Variants of a minibinder against a phosphonate degradation HD-domain oxygenase

The target was a phosphonate degradation HD-domain oxygenase from Burkholderiales, possibly a single domain of it.

Target sequence: MNAPVTMTLSHIATLFEKHGTAYYGGEAISQTAHALQCAQLAEQAGERDAMVVAALLHDVGHLMLAESSTTDMRHQEAAADALAELFGADVTEPIRMHVAAKRYLCAVDPAYFDTLSPASVHSLRLQGGVYDDGQAETFAEQAHALEAVRLRRYDDLAKVVDLTTPPLSHYLDMAARCARQA

Starting minibinder: SNEEARQAAIQLILEQIAEVERSDLSPEAKARLIKQFKKLLERVRRGQLPKSPRSMRLYFELQFFLAKMAQ

Predicted structure:
């Protein structure tokens, strides 16, 4: 059994520095811009700090994959596992579930699929497609389901070219305050 | 039964529409959200099996939340 990857705050900062300028998944913005916009949306919505941090870090799995030659379509699980030593479930579980939240929203909201970007439709297919009724019910019963669907909506909206946000340091300071003490 | 579940779902949707009408959303946001929930109501009335009460409440909470953010 391989030991799980774990992250520190300095590793997170390094991932953004090294890989954050890459374009976000077929969109016209960088990975860092996407993360900052997602965090800003959560902060402006009045979310608790743990959710703002989850929004900042929700795609960190893609930055981790850029350091690794491993292709694993479960980036949200790898990210949540890597963050679990540093943060509690209020951060990690919305992240773990945010891909499933897309599949859920497609199942329960007929118009939602039509709002997805071409990149999001492509990744939806690779991730297993729209949930059936039983899968949607199972998702809805989970403790962090509401947080995951809110995070998914911030994720969907965080694609604005040339939007001004607080700097990364603002949200990394917030993350430091949310971190577990060893 | 399926008919009991359908009637319960109809009542939940009607209650949510009334809640939206009483809310502090803008008139435009209310109109959009009520139209969306009325479409769901029609599908359930025409025989579509409803989702569970918990799944419906999650959906309602999310739609209301997004409407507040947008105004």
């Amino acid at each position: 059994m391989n030991a799980p990857v774990t992250m520190t705050l300095s590793h997170i900062a390094t991932l953004f520095e090294k890989h954050g300028t890459a374009y976000y998944g077929g969109e016209a913005i960088s990975q860092t811009a996407h993360a900052l916009q997602c965090a800003q949306l959560a902060e402006q919505a009045g979310e608790r700090d743990a959710m703002v941090v989850a929004a900042l870090l929700h795609d960190v799995g893609h930055l981790m994959l850029a350091e690794s030659s491993t292709t694993d379509m479960r980036h949200q699980e790898a990210a949540a596992d890597a963050l679990a030593e540093l943060f509690g479930a209020d951060v990690t579980e919305p992240i773990r579930m945010h891909v499933a939240a897309k599949r859920y929203l497609c199942a329960v909201d007929p118009a939602y699929f039509d709002t997805l970007s071409p990149a999001s439709v492509h990744s939806l297919r690779l991730q297993g497609g729209v949930y059936d009724d039983g899968q949607a019910e199972t998702f809805a019963e989970q403790a962090h389901a509401l947080e995951a669907v809110r995070l998914r909506r911030y994720d969907d909206l965080a694609k604005v070219v040339d939007l001004t946000t607080p700097p990364l340091s603002h949200y990394l300071d917030m993350a430091a305050r949310c971190a577990r003490q060893a | 039964s399926n008919e009991e579940a359908r009637q319960a779902a109809i009542q939940l949707i009607l209650e949510q529409i009334a809640e939206v009408e009483r809310s502090d959303l803008s008139p435009e946001a209310k109109a959009r959200l009520i139209k969306q929930f009325k479409k769901l109501l029609e599908r359930v009335r025409r025989g579509q099996l409803p989702k569970s009460p918990r799944s419906m409440r999650l959906y309602f909470e999310l739609q209301f939340f997004l409407a507040k953010m947008a105004q």

All structures and binding effects described here were predicted by computation, and none was measured.

The first variant was K39V+S55I. Lys39, in the binder's second helix, had no steady target contact, while Ser55, in its third, only grazed the target's Tyr104, Glu137 and Ala140. The pair ranked about the same as the starting sequence, which remained the working design. The model could not place the variant reliably, so the tie said little about whether isoleucine fitted.

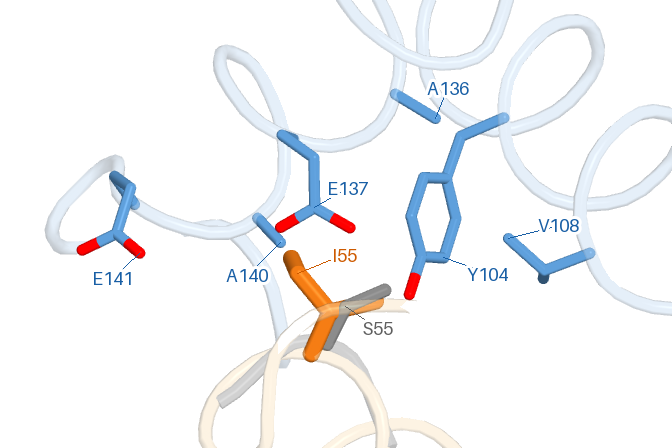
S55I laid onto the earlier design's pose near target Tyr104, Glu137 and Ala140, with the old side chain gray, the new one orange and target residues blue. Each close-up shows one of several predicted models, with close polar atoms joined by dashes; the description keeps to bonds found in a majority of the models.

L58Q replaced a third-helix leucine that lay against the target's Tyr104, Ala140, Ala145 and Leu146. This variant was predicted to bind more weakly and had no dependable pose. That patch is largely nonpolar, and a glutamine amide would probably have shed water there without finding good hydrogen-bond partners.

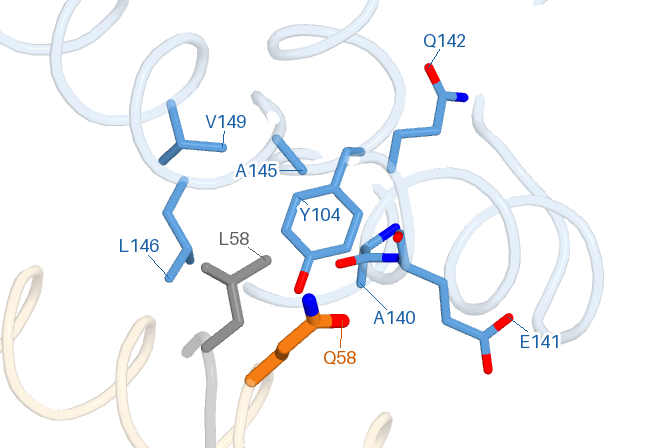
L58Q with target Tyr104, Ala140, Ala145 and Leu146.

L66Q made the same exchange two turns along the helix, where leucine rested on the target's Arg153. The ranking was essentially unchanged, and the replacement was not kept. Gln66 only brushed the target's Asp109 and Arg153. Among these charged neighbours, a polar side chain of similar size seemed to cost little.

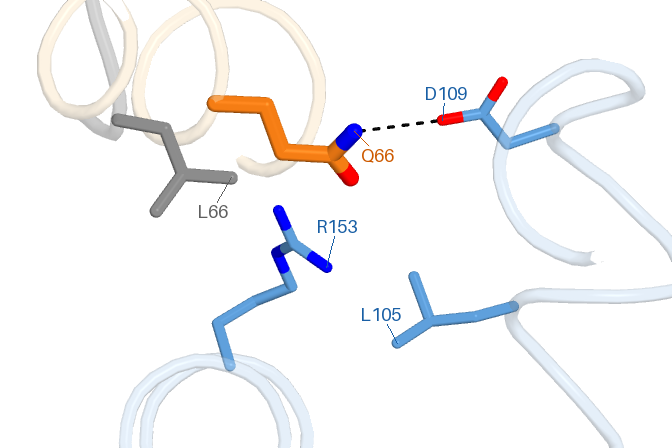
L66Q with target Leu105, Asp109 and Arg153.

L62Q changed the leucine between those two, which contacted the target's Leu105 and Val149. The modelled interaction got weaker, and no convincing pose emerged. With aliphatic partners like these, position 62 likely needed a hydrophobic side chain, much as position 58 did.

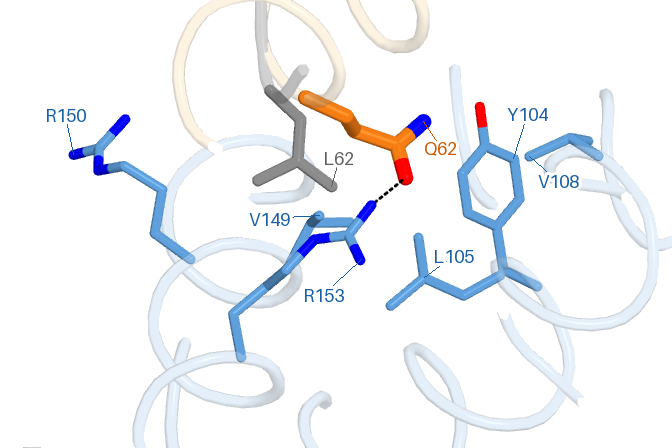
L62Q with target Leu105, Val149 and Arg153.

In F37Y+R54K, the binder's Phe37 had made no lasting target contact. Arg54, early in the third helix, had hydrogen-bonded to the backbone of the target's Ala140 and leaned on Glu141. The variant was superior by the score and became the working design. Tyr37 stayed clear of the target, whereas Lys54 kept the packing on Glu141 and hydrogen-bonded to that residue's backbone instead. The binder's Met69 also gained contact with the target's Arg153. Lysine may have suited the local backbone geometry, but neither replacement was tested alone.

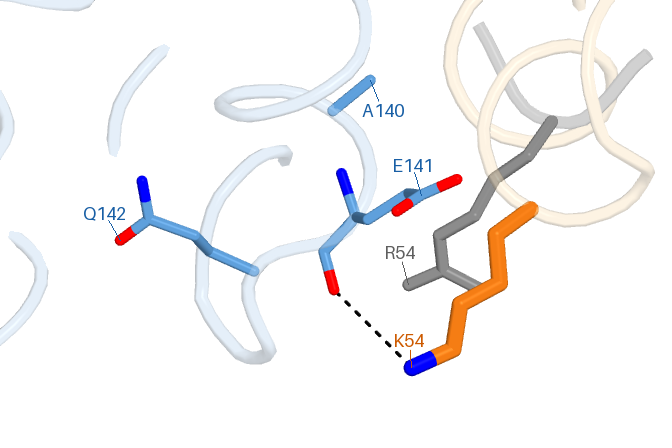
R54K with target Ala140, Glu141 and Gln142.

L58I+E61L+L66F altered the third helix at Leu58, on the target's nonpolar patch, at Glu61, against target Leu146, and at Leu66, against target Arg153. It ranked far worse, with no trustworthy pose. All three new side chains were hydrophobic, so hydrophobicity alone was evidently insufficient. Isoleucine's branching near the backbone, the lost charge or phenylalanine's bulk could each have been responsible.

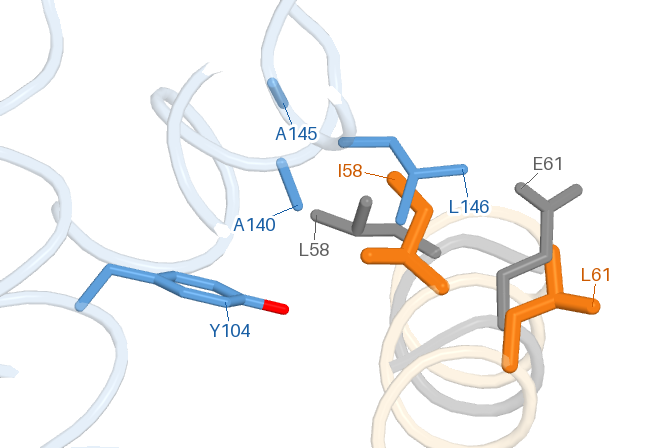
L58I and E61L with target Tyr104, Ala140, Ala145 and Leu146.

L58A cut back to a methyl group the leucine that met the target's Tyr104, Ala140, Ala145 and Leu146. The result was expected to be a much weaker binder, and its placement was uncertain. Alanine is nonpolar and favors helices, so the likeliest problem was the space left unfilled. Together with glutamine, it suggested that this position needed both volume and hydrophobicity.

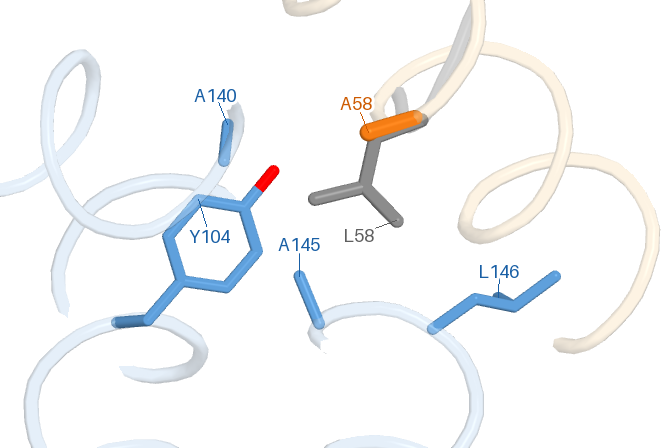
L58A laid onto the earlier design's pose, with target Tyr104, Ala140, Ala145 and Leu146.

L66Y put an aromatic ring where the binder's leucine had touched the target's Arg153. The modelled interaction became much weaker, and the pose was unresolved. Since glutamine had been tolerated, the trouble was more plausibly the large, rigid ring than the polar hydroxyl. That reading also fitted the earlier variant containing Phe66.

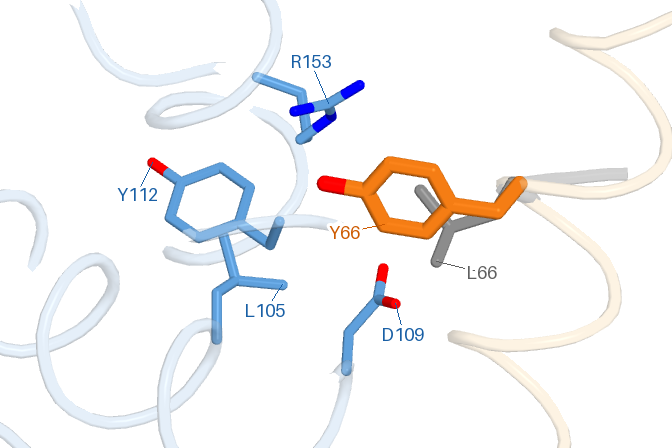
L66Y laid onto the earlier design's pose, with target Leu105, Asp109, Tyr112 and Arg153.

L58A+L66Y combined those replacements, changing the leucines on the target's nonpolar patch and on its Arg153. It was far inferior to the working design by the score and again lacked a reliable pose. Added bulk at one site apparently could not repay lost packing two turns away.

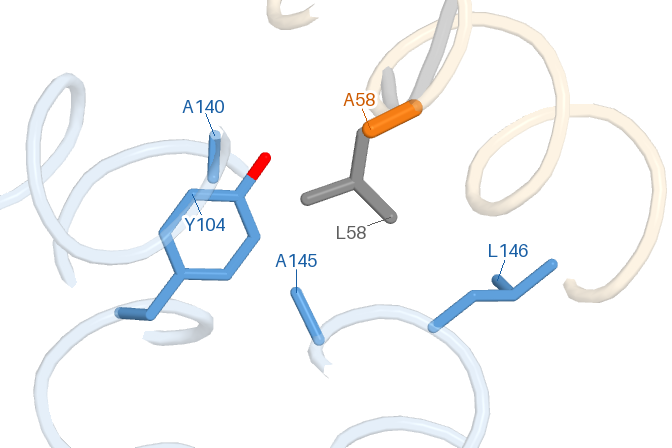
L58A from the paired variant laid onto the earlier design's pose, with target Tyr104, Ala140, Ala145 and Leu146.

E61D shortened by one methylene the binder glutamate that lay against the target's Leu146. This variant was predicted to bind much more tightly and became the working design. Asp61 hardly touched Leu146, and the binder shifted its pose. Its loop residue Lys51 gained contact with target Val108 and a hydrogen bond to the backbone of target Ala107. The binder's Ser52 traded its hydrogen bonds to target Glu137 for packing, and Lys54 lost its bond to the Glu141 backbone. Asp61's own contacts did not explain the gain, but a shorter acid beside a hydrophobic residue may have let the helix settle differently.

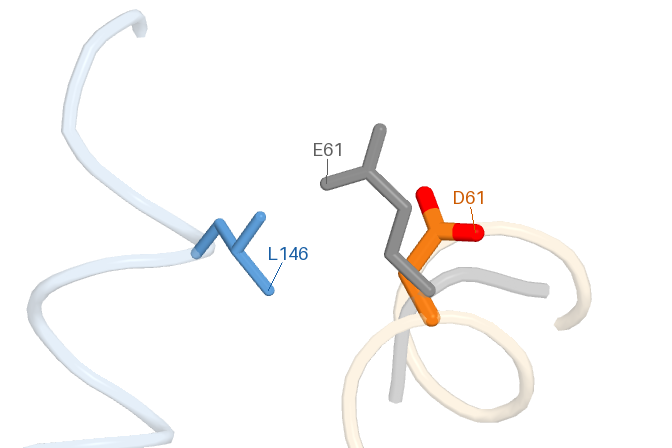
E61D with target Leu146.

S52Y+F65I changed the binder's loop serine, which rested on target Glu137, and its third-helix phenylalanine, which rested on target Arg150. The pair ranked far worse and could not be positioned with confidence. Tyrosine might have crowded the loop, or isoleucine might have lacked a flat face to lay against arginine, but the effects could not be separated.

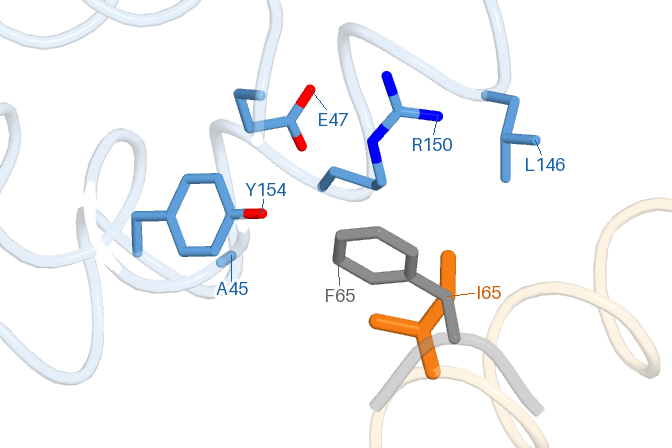
F65I with target Leu146, Arg150 and Tyr154.

Q36L+Y59R+F65W involved the binder's Gln36, which skimmed target Asp109, and Phe65, on target Arg150. It also replaced Tyr59, which lay against the target's Val108 and Asp109 and hydrogen-bonded to Asp109 and, through the backbone, to Tyr104. The modelled interaction got weaker. Leu36 made no steady contact, Arg59 kept Val108 and formed a salt bridge with target Glu137, and Trp65 spread across target Arg150, Arg153 and Tyr154. The pose shifted, and although the binder's Ser52 and Ser55 found new hydrogen bonds, Lys51 lost Ala107, Val108 and its salt bridge to target Asp133. The new contacts perhaps failed to offset what positions 51 and 59 gave up.

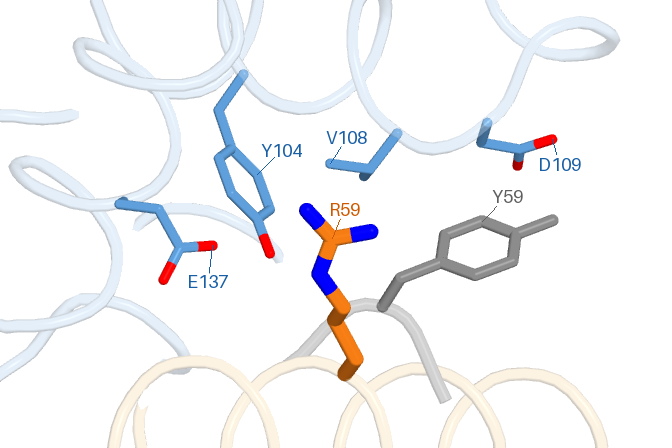
Y59R with target Tyr104, Val108, Asp109 and Glu137.

Next came S55G+L58M. The binder's Ser55 now made backbone-mediated hydrogen bonds with the target's Tyr104, Ala136 and Glu137, and Leu58's patch had widened to include target Phe139 and Val149. The variant was expected to be a weaker binder. Gly55 made only glancing contact with Glu137 and Ala140, and Met58 kept the patch except for Phe139. The binder's Ser52 regained its hydrogen bonds to Glu137, but Lys51 lost its bonds to Ala107 and Asp133. Glycine may have loosened the helix, or methionine may have filled the site less well.

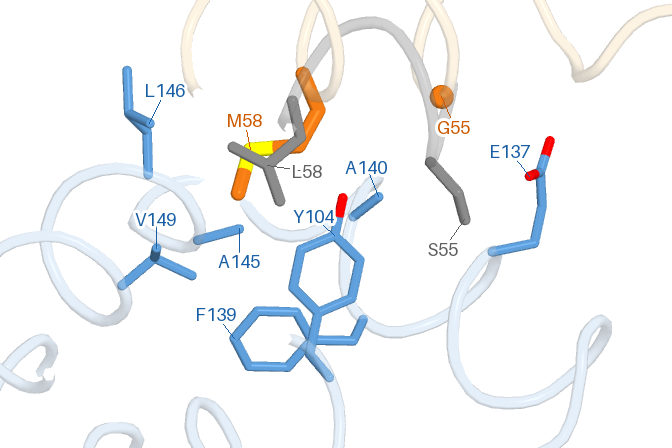
L58M and S55G with target Tyr104, Glu137, Phe139, Ala140 and Leu146.

In R32K+S55A+F65H, the binder's Arg32 had no persistent target contact, Ser55 had the hydrogen bonds just described, and Phe65 lay on target Arg150. The variant ranked better and was carried forward as the working design. Lys32 remained off the interface. Ala55 retained the backbone bond to target Tyr104 and packed against Ala136, while His65 stayed on Arg150 and added a hydrogen bond to target Tyr154. The binder's Asp61 also settled against Leu146. Alanine's helix preference and histidine's compact polar ring were both plausible contributors, though no variant isolated either.

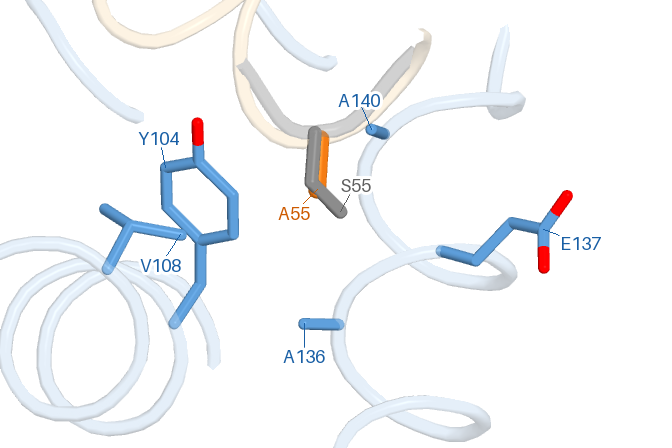
S55A with target Tyr104, Ala136, Glu137 and Ala140.

S26E+L40Q+M69Y changed the binder's Ser26 and Leu40, neither in steady contact with the target, and Met69, which sat against target Ala45 and Tyr154. It was inferior by the score. Glu26 found no partner, Gln40 just reached target Val108, and Tyr69 kept Ala45 but lost Tyr154. Flexible methionine may have bridged those residues more easily, though a polar residue at position 40 could also have disturbed the binder's own packing.

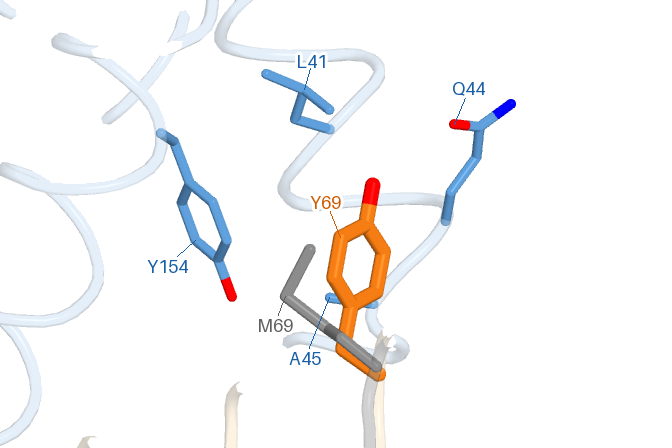
M69Y with target Leu41, Gln44, Ala45 and Tyr154.

R43Y+P50L+L62F replaced the binder's second-helix Arg43, which leaned on target Pro110, and loop Pro50, which grazed target Asp133. It also changed Leu62, by now in contact with the target's Leu105, Val149, Arg150 and Arg153. The variant was predicted to bind much more weakly, with no credible pose. Phenylalanine may have overfilled that site, but losing the loop's proline or the arginine could equally have mattered.

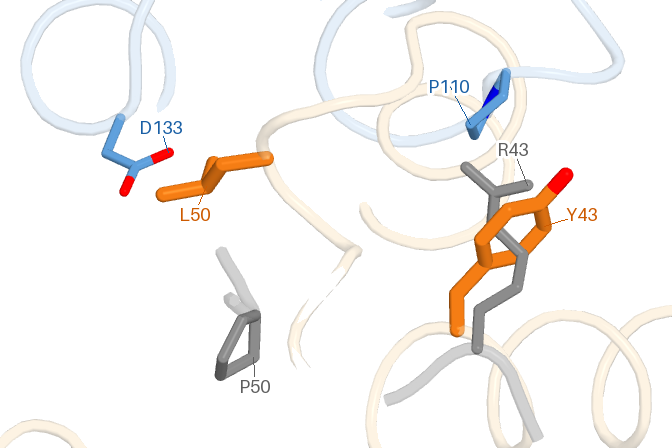
P50L and R43Y laid onto the earlier design's pose, with target Pro110 and Asp133.

K51L+L62W changed the same leucine along with the binder's Lys51, which lay along target Ala107 and Val108 and formed a salt bridge with Asp133. The pair ranked far worse, and the model found no firm placement. Leucine could not supply that salt bridge, and tryptophan was probably too large for position 62, although their separate costs were unknown.

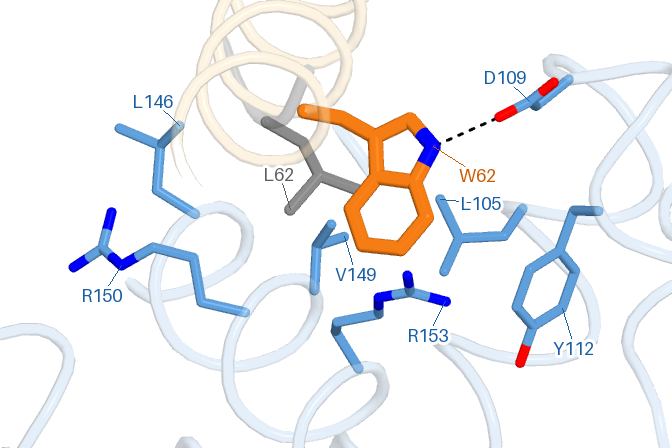
L62W with target Leu105, Val149, Arg150 and Arg153.

L62D introduced an acid where the binder's leucine met the target's Leu105, Val149, Arg150 and Arg153. The modelled interaction weakened. Asp62 kept Val149 and formed a salt bridge with Arg153, but lost Leu105 and came near the like-charged target Asp109. The binder's Ser52 gained hydrogen bonds, while Ala55 lost its hold on Tyr104 and Ala136, and Lys51 lost Val108. As glutamine had suggested, this site seemed to need nonpolar packing, for which the salt bridge was no substitute.

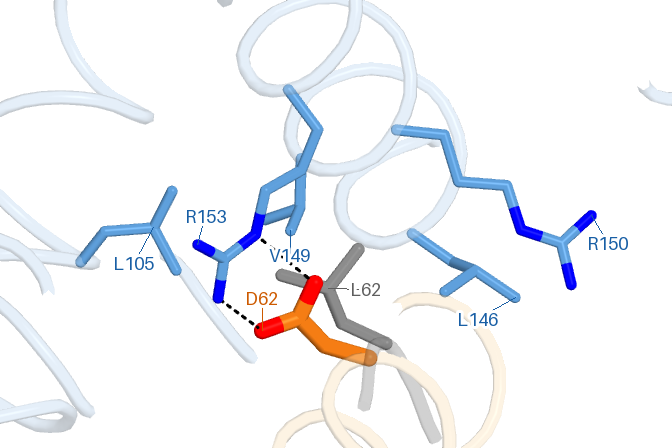
L62D with target Leu105, Val149, Arg150 and Arg153.

The best design overall carried R32K+F37Y+R54K+S55A+E61D+F65H. It ranked far better than the start, and its interface was predicted with confidence.

Final sequence: SNEEARQAAIQLILEQIAEVERSDLSPEAKAKLIKQYKKLLERVRRGQLPKSPKAMRLYFDLQFHLAKMAQ

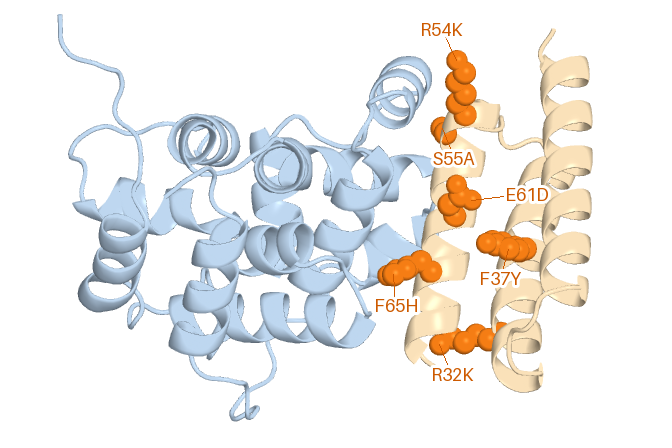
The final complex, with the target pale blue, the binder pale orange and side chains that differ from the start shown as orange spheres.

For this target, the predictions favored a helix anchored by leucines at binder positions 58 and 62, the first on the target's Tyr104, Phe139, Ala140, Ala145, Leu146 and Val149, the second on Leu105, Val149, Arg150 and Arg153. Beside them, aspartate rather than glutamate at 61 gave the clearest computed gain, and position 66 accepted leucine or glutamine near target Arg153.

The favored rim combined packing with polar contacts: binder Lys51 paired with target Asp133, Tyr59 met Val108 and Asp109, His65 met Arg150 and Tyr154, and Met69 spanned Ala45 and Tyr154. Small side chains at 52 and 55 and lysine at 54 faced the target's stretch from Ala136 to Glu141. These rim preferences were less certain, because they came from combined replacements.

The predictions argued against shrinking Leu58, making either anchor polar, or placing tyrosine at 66, and more tentatively against aromatic rings at 62 and glycine at 55. They also disfavored new salt bridges that came at the expense of established packing.